Target: restriction endonuclease type IV Mrr domain-containing protein, from Planctomycetaceae; the sequence may be one domain of it.
Target sequence: MKEEPTQKHDSDSSEQRAAESEILAALEQKWGVQFGEDGPDIDQHVRLDGFADGETPTCVEIWAHQGRAKGGQIGKVMKDLCKLLLVEKLLGKACRKVFAVCDEAAIAFLQNSWQGRFAEEYGIELLVAEISDDARQRVCSAQQRQFR
Starting binder, a 70-residue minibinder: MSKAEEIMIYIMAHRDGDEDLPEAYERIKESIGITSEDLREAAEILERLFPADDEDIQALIRSLREEADQ

Predicted starting complex, target first:
């Protein structure tokens, strides 16, 4: 069942979700996996942006943010990193854990930060996902509207 | 993964906004029998991994230590 949007004019959220779908599709092609619609079969309160079951499941959280990270956005990064670890713990088997970023400046910041050290400590891959120029521009525009 | 790490990860994954100890903490507290020592160790892990000037994490660390003192 498709989720029902409860907020009108929240185009930032819908542009980010559209970018996430594009990123997941690109990762499916790159890795030869299929991200399921239902997520991991462990807890309805723990949802990942992408989950591909298998002998070694692939767990993905996506940060579609464009440009340099800001304080509130950094807090959401740590939440997403911890969700990846929690899913692996609850599944009880090793998972490939990926935090996908779609902006070069954002990942450069993370790689030189304590968030990057945290990801390295716990075996989380940080990578730059490819998105179309149109999706990138839509996310950029939505972010600018969000900060009015 | 240690019990303190599990507590830390669970809390961080369930925080909404700037709340220090989320309601989800009460679920795990009942599930795994958290001790004062577990909470203090979780606070120390956070203190090691996060910068001292991260105000949100410092507030969480204080909340864990206050909970441990009860």

Everything said here about structure and binding is computed; none of it has been measured in a laboratory.

Problem: Three edits are made together in the binder: Y10R and A13V in helix 1, and F50M in the loop after helix 3. What happens to predicted binding when an aromatic becomes a charged chain, a small residue grows, and a second aromatic becomes a flexible thioether?

Solution: The variant is superior by the score, and all three edits are carried forward. Arg10 still packs on the target's Leu86, as Tyr10 does, and Val13 keeps Ala13's neighbors: Cys82, Lys83 and Leu86. Residue 50 changes partners, from the target's Met78 and Trp114 to Trp114 and Phe118. Elsewhere, binder Met1 now meets Lys89, and Leu49 adds Tyr122 to its contact with Phe118. Val13 probably helps by offering more nonpolar surface than Ala, but the three edits aren't separated.

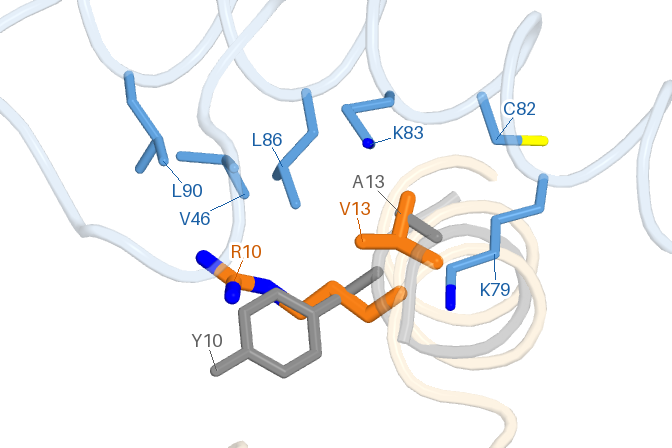
Edits A13V and Y10R with target residues Val46, Lys79, Cys82, Lys83, Leu86 and Leu90; the old side chains are gray, the new ones orange and the target's residues blue. Dashes in these pictures mark polar contacts in a single prediction; the text counts only contacts that most of the models share.

Problem: Now the start of the binder is edited: M1L in the leading loop and E5R near the beginning of helix 1. Can residue 5 carry a positive charge instead of a negative one?

Solution: A large predicted loss follows, and the parent sequence stands. In the parent, Glu5 hydrogen-bonds to and packs against the target's Tyr122, while Met1 lies on Lys89. With both edits, the model no longer places the binder with confidence, so no new contacts can be read. Losing the acidic group at position 5 is a likely cause, though M1L may contribute.

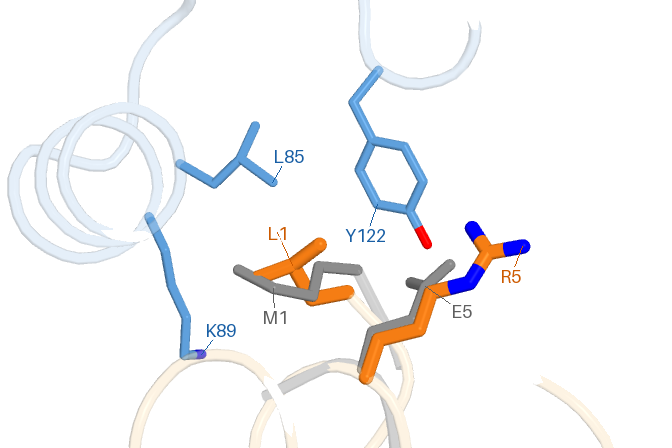
Edits E5R and M1L with target residues Leu85, Lys89 and Tyr122.

Problem: The next variant carries one edit, E5Y, at the same place in helix 1. Tyr is larger than Glu, aromatic and uncharged, yet it can still form hydrogen bonds. Is that enough?

Solution: Predicted binding is far weaker, and here the loss belongs to a single edit. Glu5's hydrogen bond and packing with the target's Tyr122 have no reliable replacement, because the modelled position of the binder becomes uncertain. Hydrogen-bonding ability alone seems not to suffice; the acidic group itself probably matters.

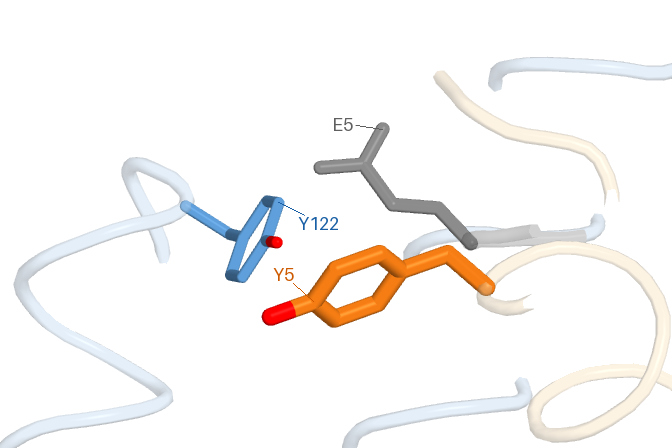
Edit E5Y with target residue Tyr122.

Problem: What if position 5 is simply trimmed? This variant pairs E5A with R15H, an edit in the loop that follows helix 1.

Solution: It is inferior by the score, by a wide margin, so neither edit is kept. Ala5 has no polar group with which to replace Glu5's hydrogen bond to the target's Tyr122, which may explain much of the loss. Arg15 holds the target's Lys79 through its backbone, so its side chain is not what makes that bond. The share due to R15H remains unknown, and the model gives no dependable pose for either new residue.

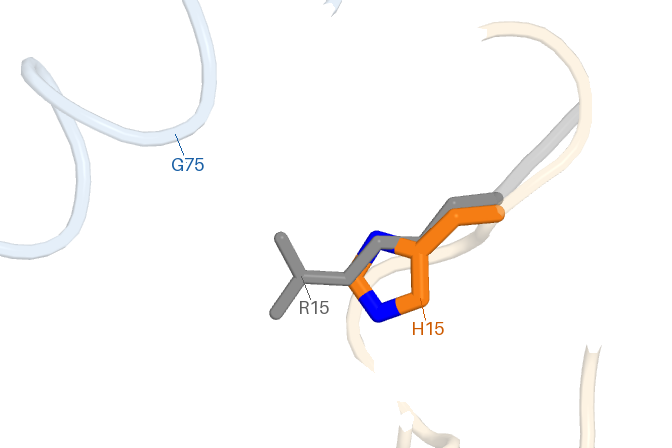
Edit R15H with target residue Gly75.

Problem: Three edits now fall on the binder's nonpolar face: I9P and V13F in helix 1, and L49Q in helix 3. How well does that face tolerate a Pro, a larger ring and a polar chain?

Solution: The combination is expected to reduce affinity severely, and the parent sequence is unchanged. There, Ile9 packs on the target's Cys82, Leu85 and Leu86; Val13 on Cys82, Lys83 and Leu86; and Leu49 on Phe118 and Tyr122. None of these contacts can be traced in the variant, whose placement is unreliable. Pro inside a helix tends to disrupt it, so I9P is a reasonable suspect, but the other two edits can't be cleared.

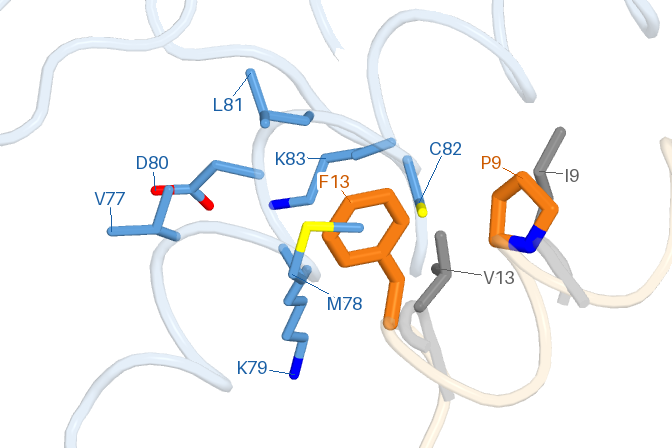
Edits V13F and I9P, with the variant laid onto the earlier design's pose, and target residues Val77, Met78, Lys79, Asp80, Leu81, Cys82 and Lys83.

Problem: Several Lys residues line this part of the target. Does adding negative charge to the binder's loops pay off, with M1D at the start and R15D after helix 1?

Solution: No: the predicted loss is large, and both edits are dropped. In the parent, Met1 packs on the target's Lys89 and the backbone of Arg15 hydrogen-bonds to Lys79. Simple charge attraction would favor Asp near either Lys, so it does not explain the result. With no trustworthy pose and two edits at once, the cause stays open.

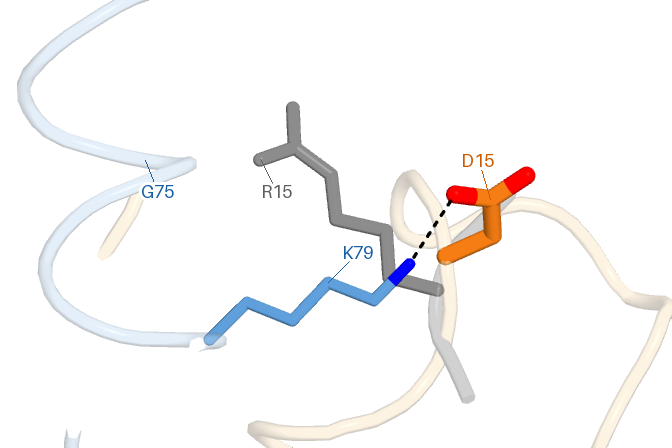
Edit R15D with target residues Gly75 and Lys79.

Problem: This variant combines I9W, in the middle of helix 1, with P51L, in the loop after helix 3. Does a much bigger ring at position 9 find more to hold?

Solution: Predicted binding is weaker, and the parent sequence remains in place. Trp9 does reach new target residues, Phe118 and Tyr122, and keeps Cys82 and Leu85, but it gives up Leu86. Binder Met8 loses its own contact with Phe118, while Val13 gains His45. Leu51 still packs on Trp114, as Pro51 does. Trp's bulk may displace neighboring contacts, although P51L could also share the blame.

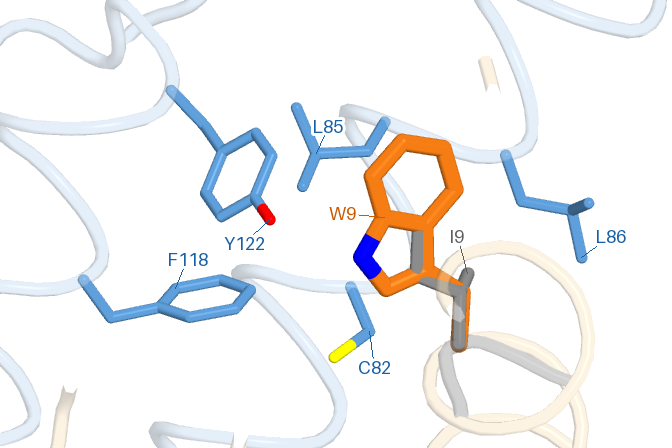
Edit I9W with target residues Cys82, Leu85, Leu86, Phe118 and Tyr122.

Problem: One edit, M12F, now changes a flexible side chain in helix 1 into an aromatic ring. What does the ring do for the interface?

Solution: A predicted gain follows, and Phe12 joins the parent sequence. Met12 packs only on the target's Cys82; Phe12 keeps that contact and adds Met78. The larger nonpolar side chain plausibly covers more of this greasy patch, and since the edit stands alone, the gain is its own.

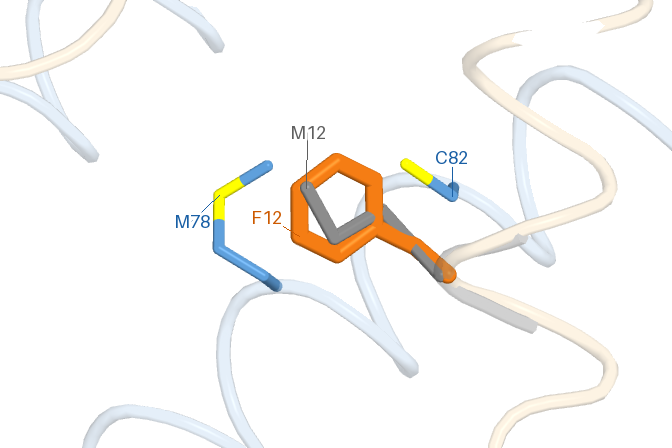
Edit M12F with target residues Met78 and Cys82.

Problem: In helix 1, E6D keeps the negative charge but shortens the side chain by one carbon. Is the charge all that matters?

Solution: Apparently not, as the variant is inferior by the score and Glu6 stays. Both Glu6 and Asp6 are modelled packing on the target's Lys89 and forming a salt bridge with it, so the listed contacts show no difference. The shorter reach of Asp may make the same pairing less favorable.

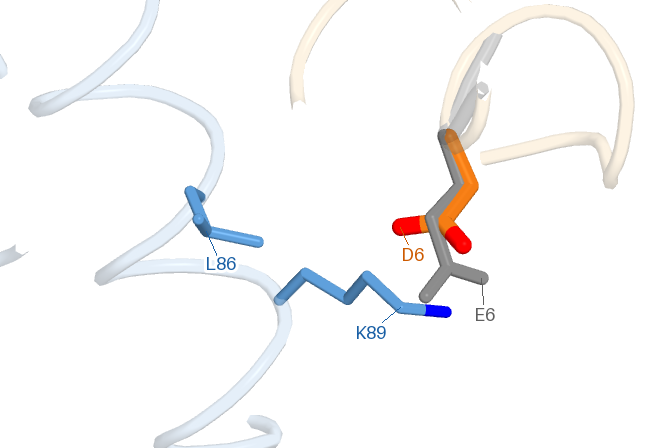
Edit E6D with target residues Leu86 and Lys89.

Problem: Two helix 1 positions edited earlier are revisited together, with R10W and V13Q. Can position 10 take a large aromatic while position 13 turns polar?

Solution: The pair is expected to reduce affinity sharply, so Arg10 and Val13 are retained. In the parent, Arg10 packs on the target's Leu86, and Val13 touches His45, Cys82, Lys83 and Leu86. The variant has no dependable pose to compare. Polar Gln is probably a poor match for Val13's largely nonpolar surroundings, but the effect of R10W can't be told apart.

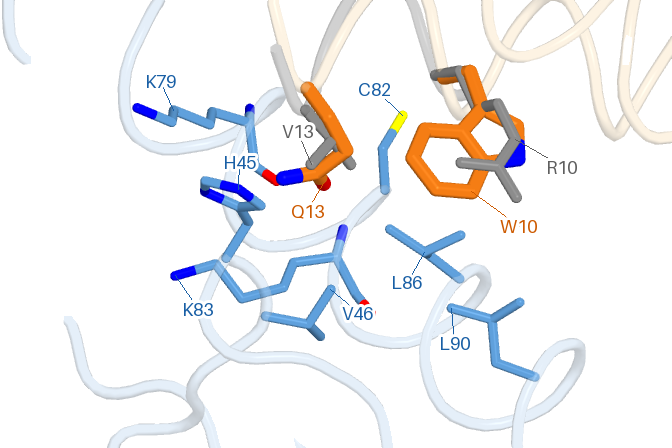
Edits V13Q and R10W with target residues His45, Val46, Lys79, Cys82, Lys83, Leu86 and Leu90.

Problem: Two acidic loop residues with no steady target contact in the parent are edited next: D16E, after helix 1, and D54Y, between helices 3 and 4. Can idle positions be put to work?

Solution: Predicted binding is stronger, and both edits are carried forward. Tyr54 now packs on the target's Ile74 and Trp114, where Asp54 has no lasting partner. Glu16 makes only a glancing contact with His45. The new aromatic packing is the likelier source of the gain, though the edits are not tested separately.

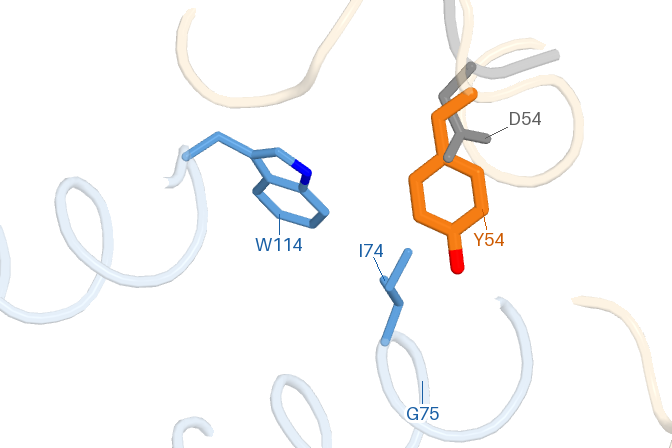
Edit D54Y with target residues Ile74, Gly75 and Trp114.

Problem: What follows when I9V trims one carbon from a nonpolar side chain in helix 1, while D20T removes a charge from a loop?

Solution: The variant is superior by the score, and Val9 and Thr20 enter the parent sequence. Val9 packs on the same target residues as Ile9: Cys82, Leu85 and Leu86. Position 20 has no steady target contact before or after. Elsewhere, Leu49 gains Glu121 and Met1 loses Leu85. These small shifts don't clearly explain the improvement, nor do they show which edit earns it.

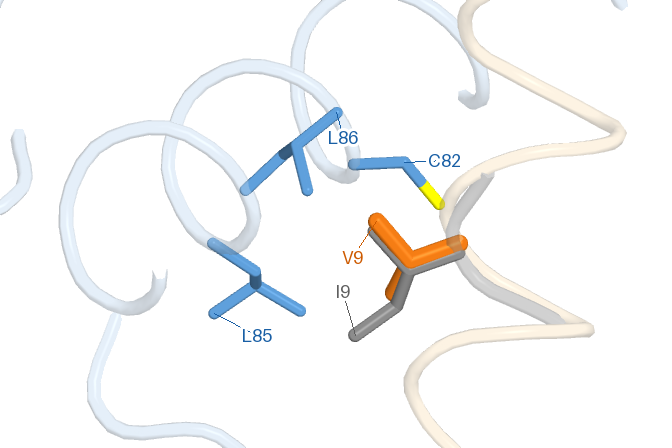
Edit I9V with target residues Cys82, Leu85 and Leu86.

Problem: Aromatics return to two positions that lost them earlier: R10Y in helix 1 and M50W in the loop after helix 3. Do they now suit the improved binder?

Solution: They bring a large predicted loss, and the parent sequence keeps Arg10 and Met50. Tyr10 has no steady contact, whereas Arg10 packs on the target's Leu86. Trp50 holds Trp114 and picks up Met78 but drops Phe118, and Leu49 loses Glu121. The lost packing may contribute, but the joint result can't be assigned to either edit.

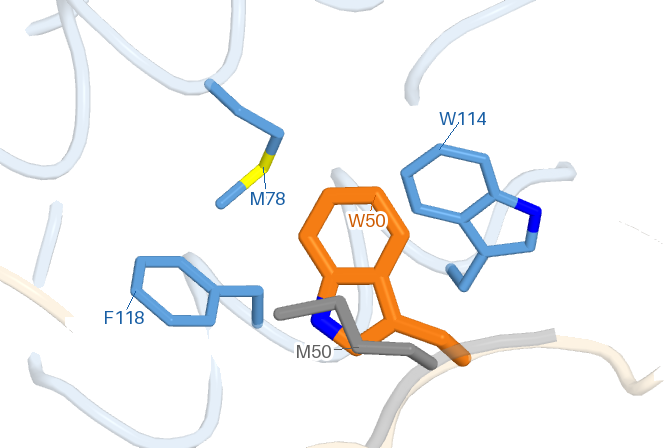
Edit M50W with target residues Met78, Trp114 and Phe118.

Problem: F12V replaces the ring at position 12 of helix 1 with a small branched side chain. Is being nonpolar enough here?

Solution: Predicted binding is weaker, so Phe12 stays. Val12 still packs on the target's Met78 and Cys82 and even adds Lys79, while Glu16 gains a hydrogen bond to His45. Against that, Met8 loses Tyr122 and Leu49 loses Glu121. Val's smaller nonpolar surface is a likely reason, in keeping with the earlier gain from M12F.

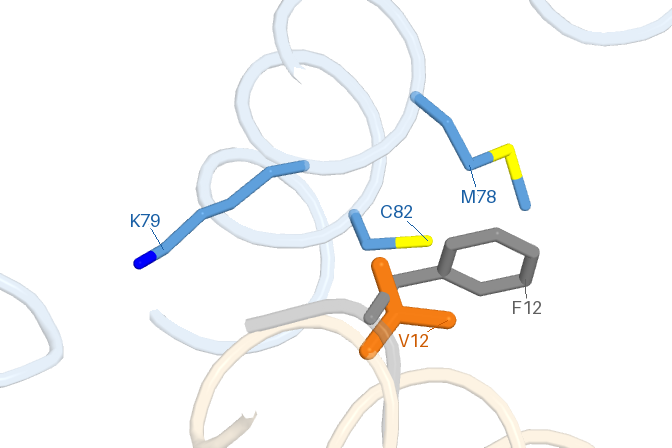
Edit F12V with target residues Met78, Lys79 and Cys82.

Problem: Position 51, in the loop after helix 3, lies against an aromatic target residue. Does P51Y, which sets a ring there, improve the match?

Solution: It is expected to reduce affinity, and Pro51 is kept. Both Pro51 and Tyr51 pack on the target's Trp114, so the contacts do not explain the drop. Pro is unusually rigid, and losing that stiffness in a loop might carry a cost.

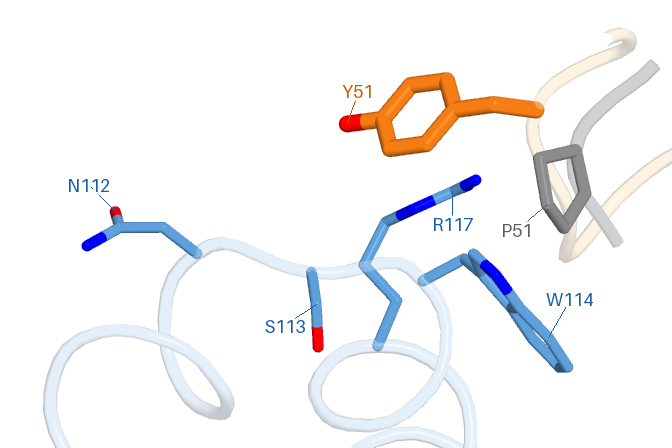
Edit P51Y with target residues Asn112, Ser113, Trp114 and Arg117.

Problem: The next variant joins R15G, in the loop after helix 1, to Y54H, in the loop between helices 3 and 4. Can a smaller, more polar ring stand in for Tyr54?

Solution: The result is a predicted loss, leaving the parent sequence as it was. His54 keeps the target's Ile74 but no longer packs on Trp114. Gly15 retains the backbone hydrogen bond to Lys79, as expected for a bond that doesn't use the side chain. The lost aromatic packing is a plausible cause, though R15G may add to it.

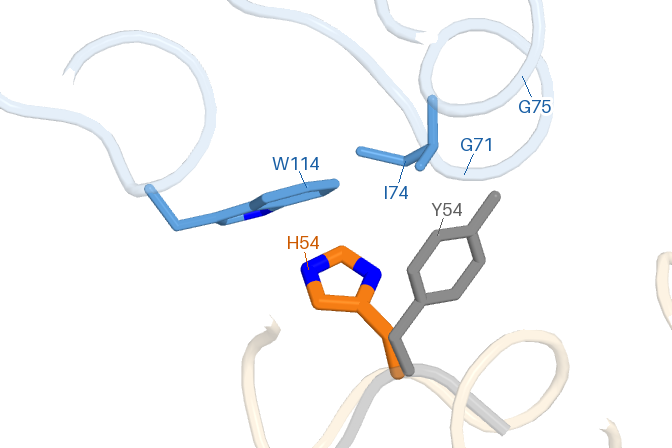
Edit Y54H with target residues Gly71, Ile74, Gly75 and Trp114.

The overall best is therefore the parent sequence that took in I9V and D20T. It differs from the starting binder by Y10R, A13V, F50M, M12F, D16E, D54Y, I9V and D20T, and its predicted binding is far stronger.

Best binder: MSKAEEIMVRIFVHREGDETLPEAYERIKESIGITSEDLREAAEILERLMPADYEDIQALIRSLREEADQ

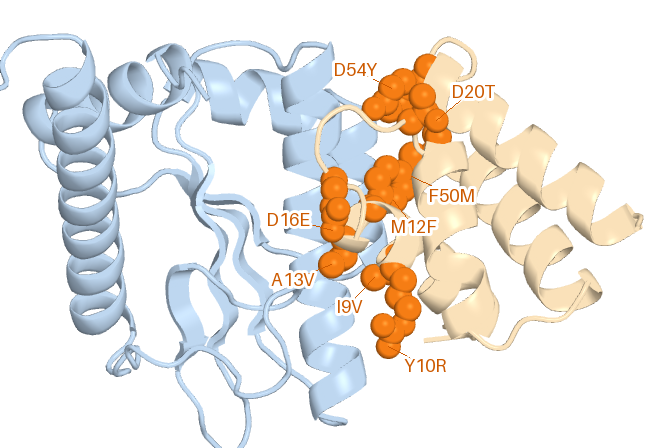
The whole final complex, with the target in pale blue, the binder in pale orange, and the side chains that differ from the start as orange spheres.

What does this target want from a binder? The predictions favor a helix 1 with a nonpolar face and acidic residues near its start. Positions 9, 12 and 13 meet the target's Cys82 and its neighbors. Val serves well at 9 and 13, and Phe at 12, where both Met and Val rank lower. Pro or Trp at 9, and Phe or Gln at 13, appear only in losing combinations, so caution is wiser than a firm ban.

Glu5 is the clearest requirement: Arg, Tyr and Ala all accompany large predicted losses, and Tyr does so alone. Glu6 pairs with the target's Lys89, and the shorter Asp is less favored. Arg10 packs on Leu86; aromatic replacements fare badly, but always beside another edit.

Around the target's Trp114 and Phe118, the predictions favor Leu49, Met50, Pro51 and Tyr54. Tyr51 is disfavored on its own, while the evidence against Gln49, Trp50, Leu51 and His54 comes from combined edits. At position 15, the backbone makes the contact with Lys79, and the side chain's role is unresolved. The broad lesson is to match nonpolar surface with side chains of fitting size, keep the acidic groups that already have partners, and not assume that a bigger ring or an extra charge will help.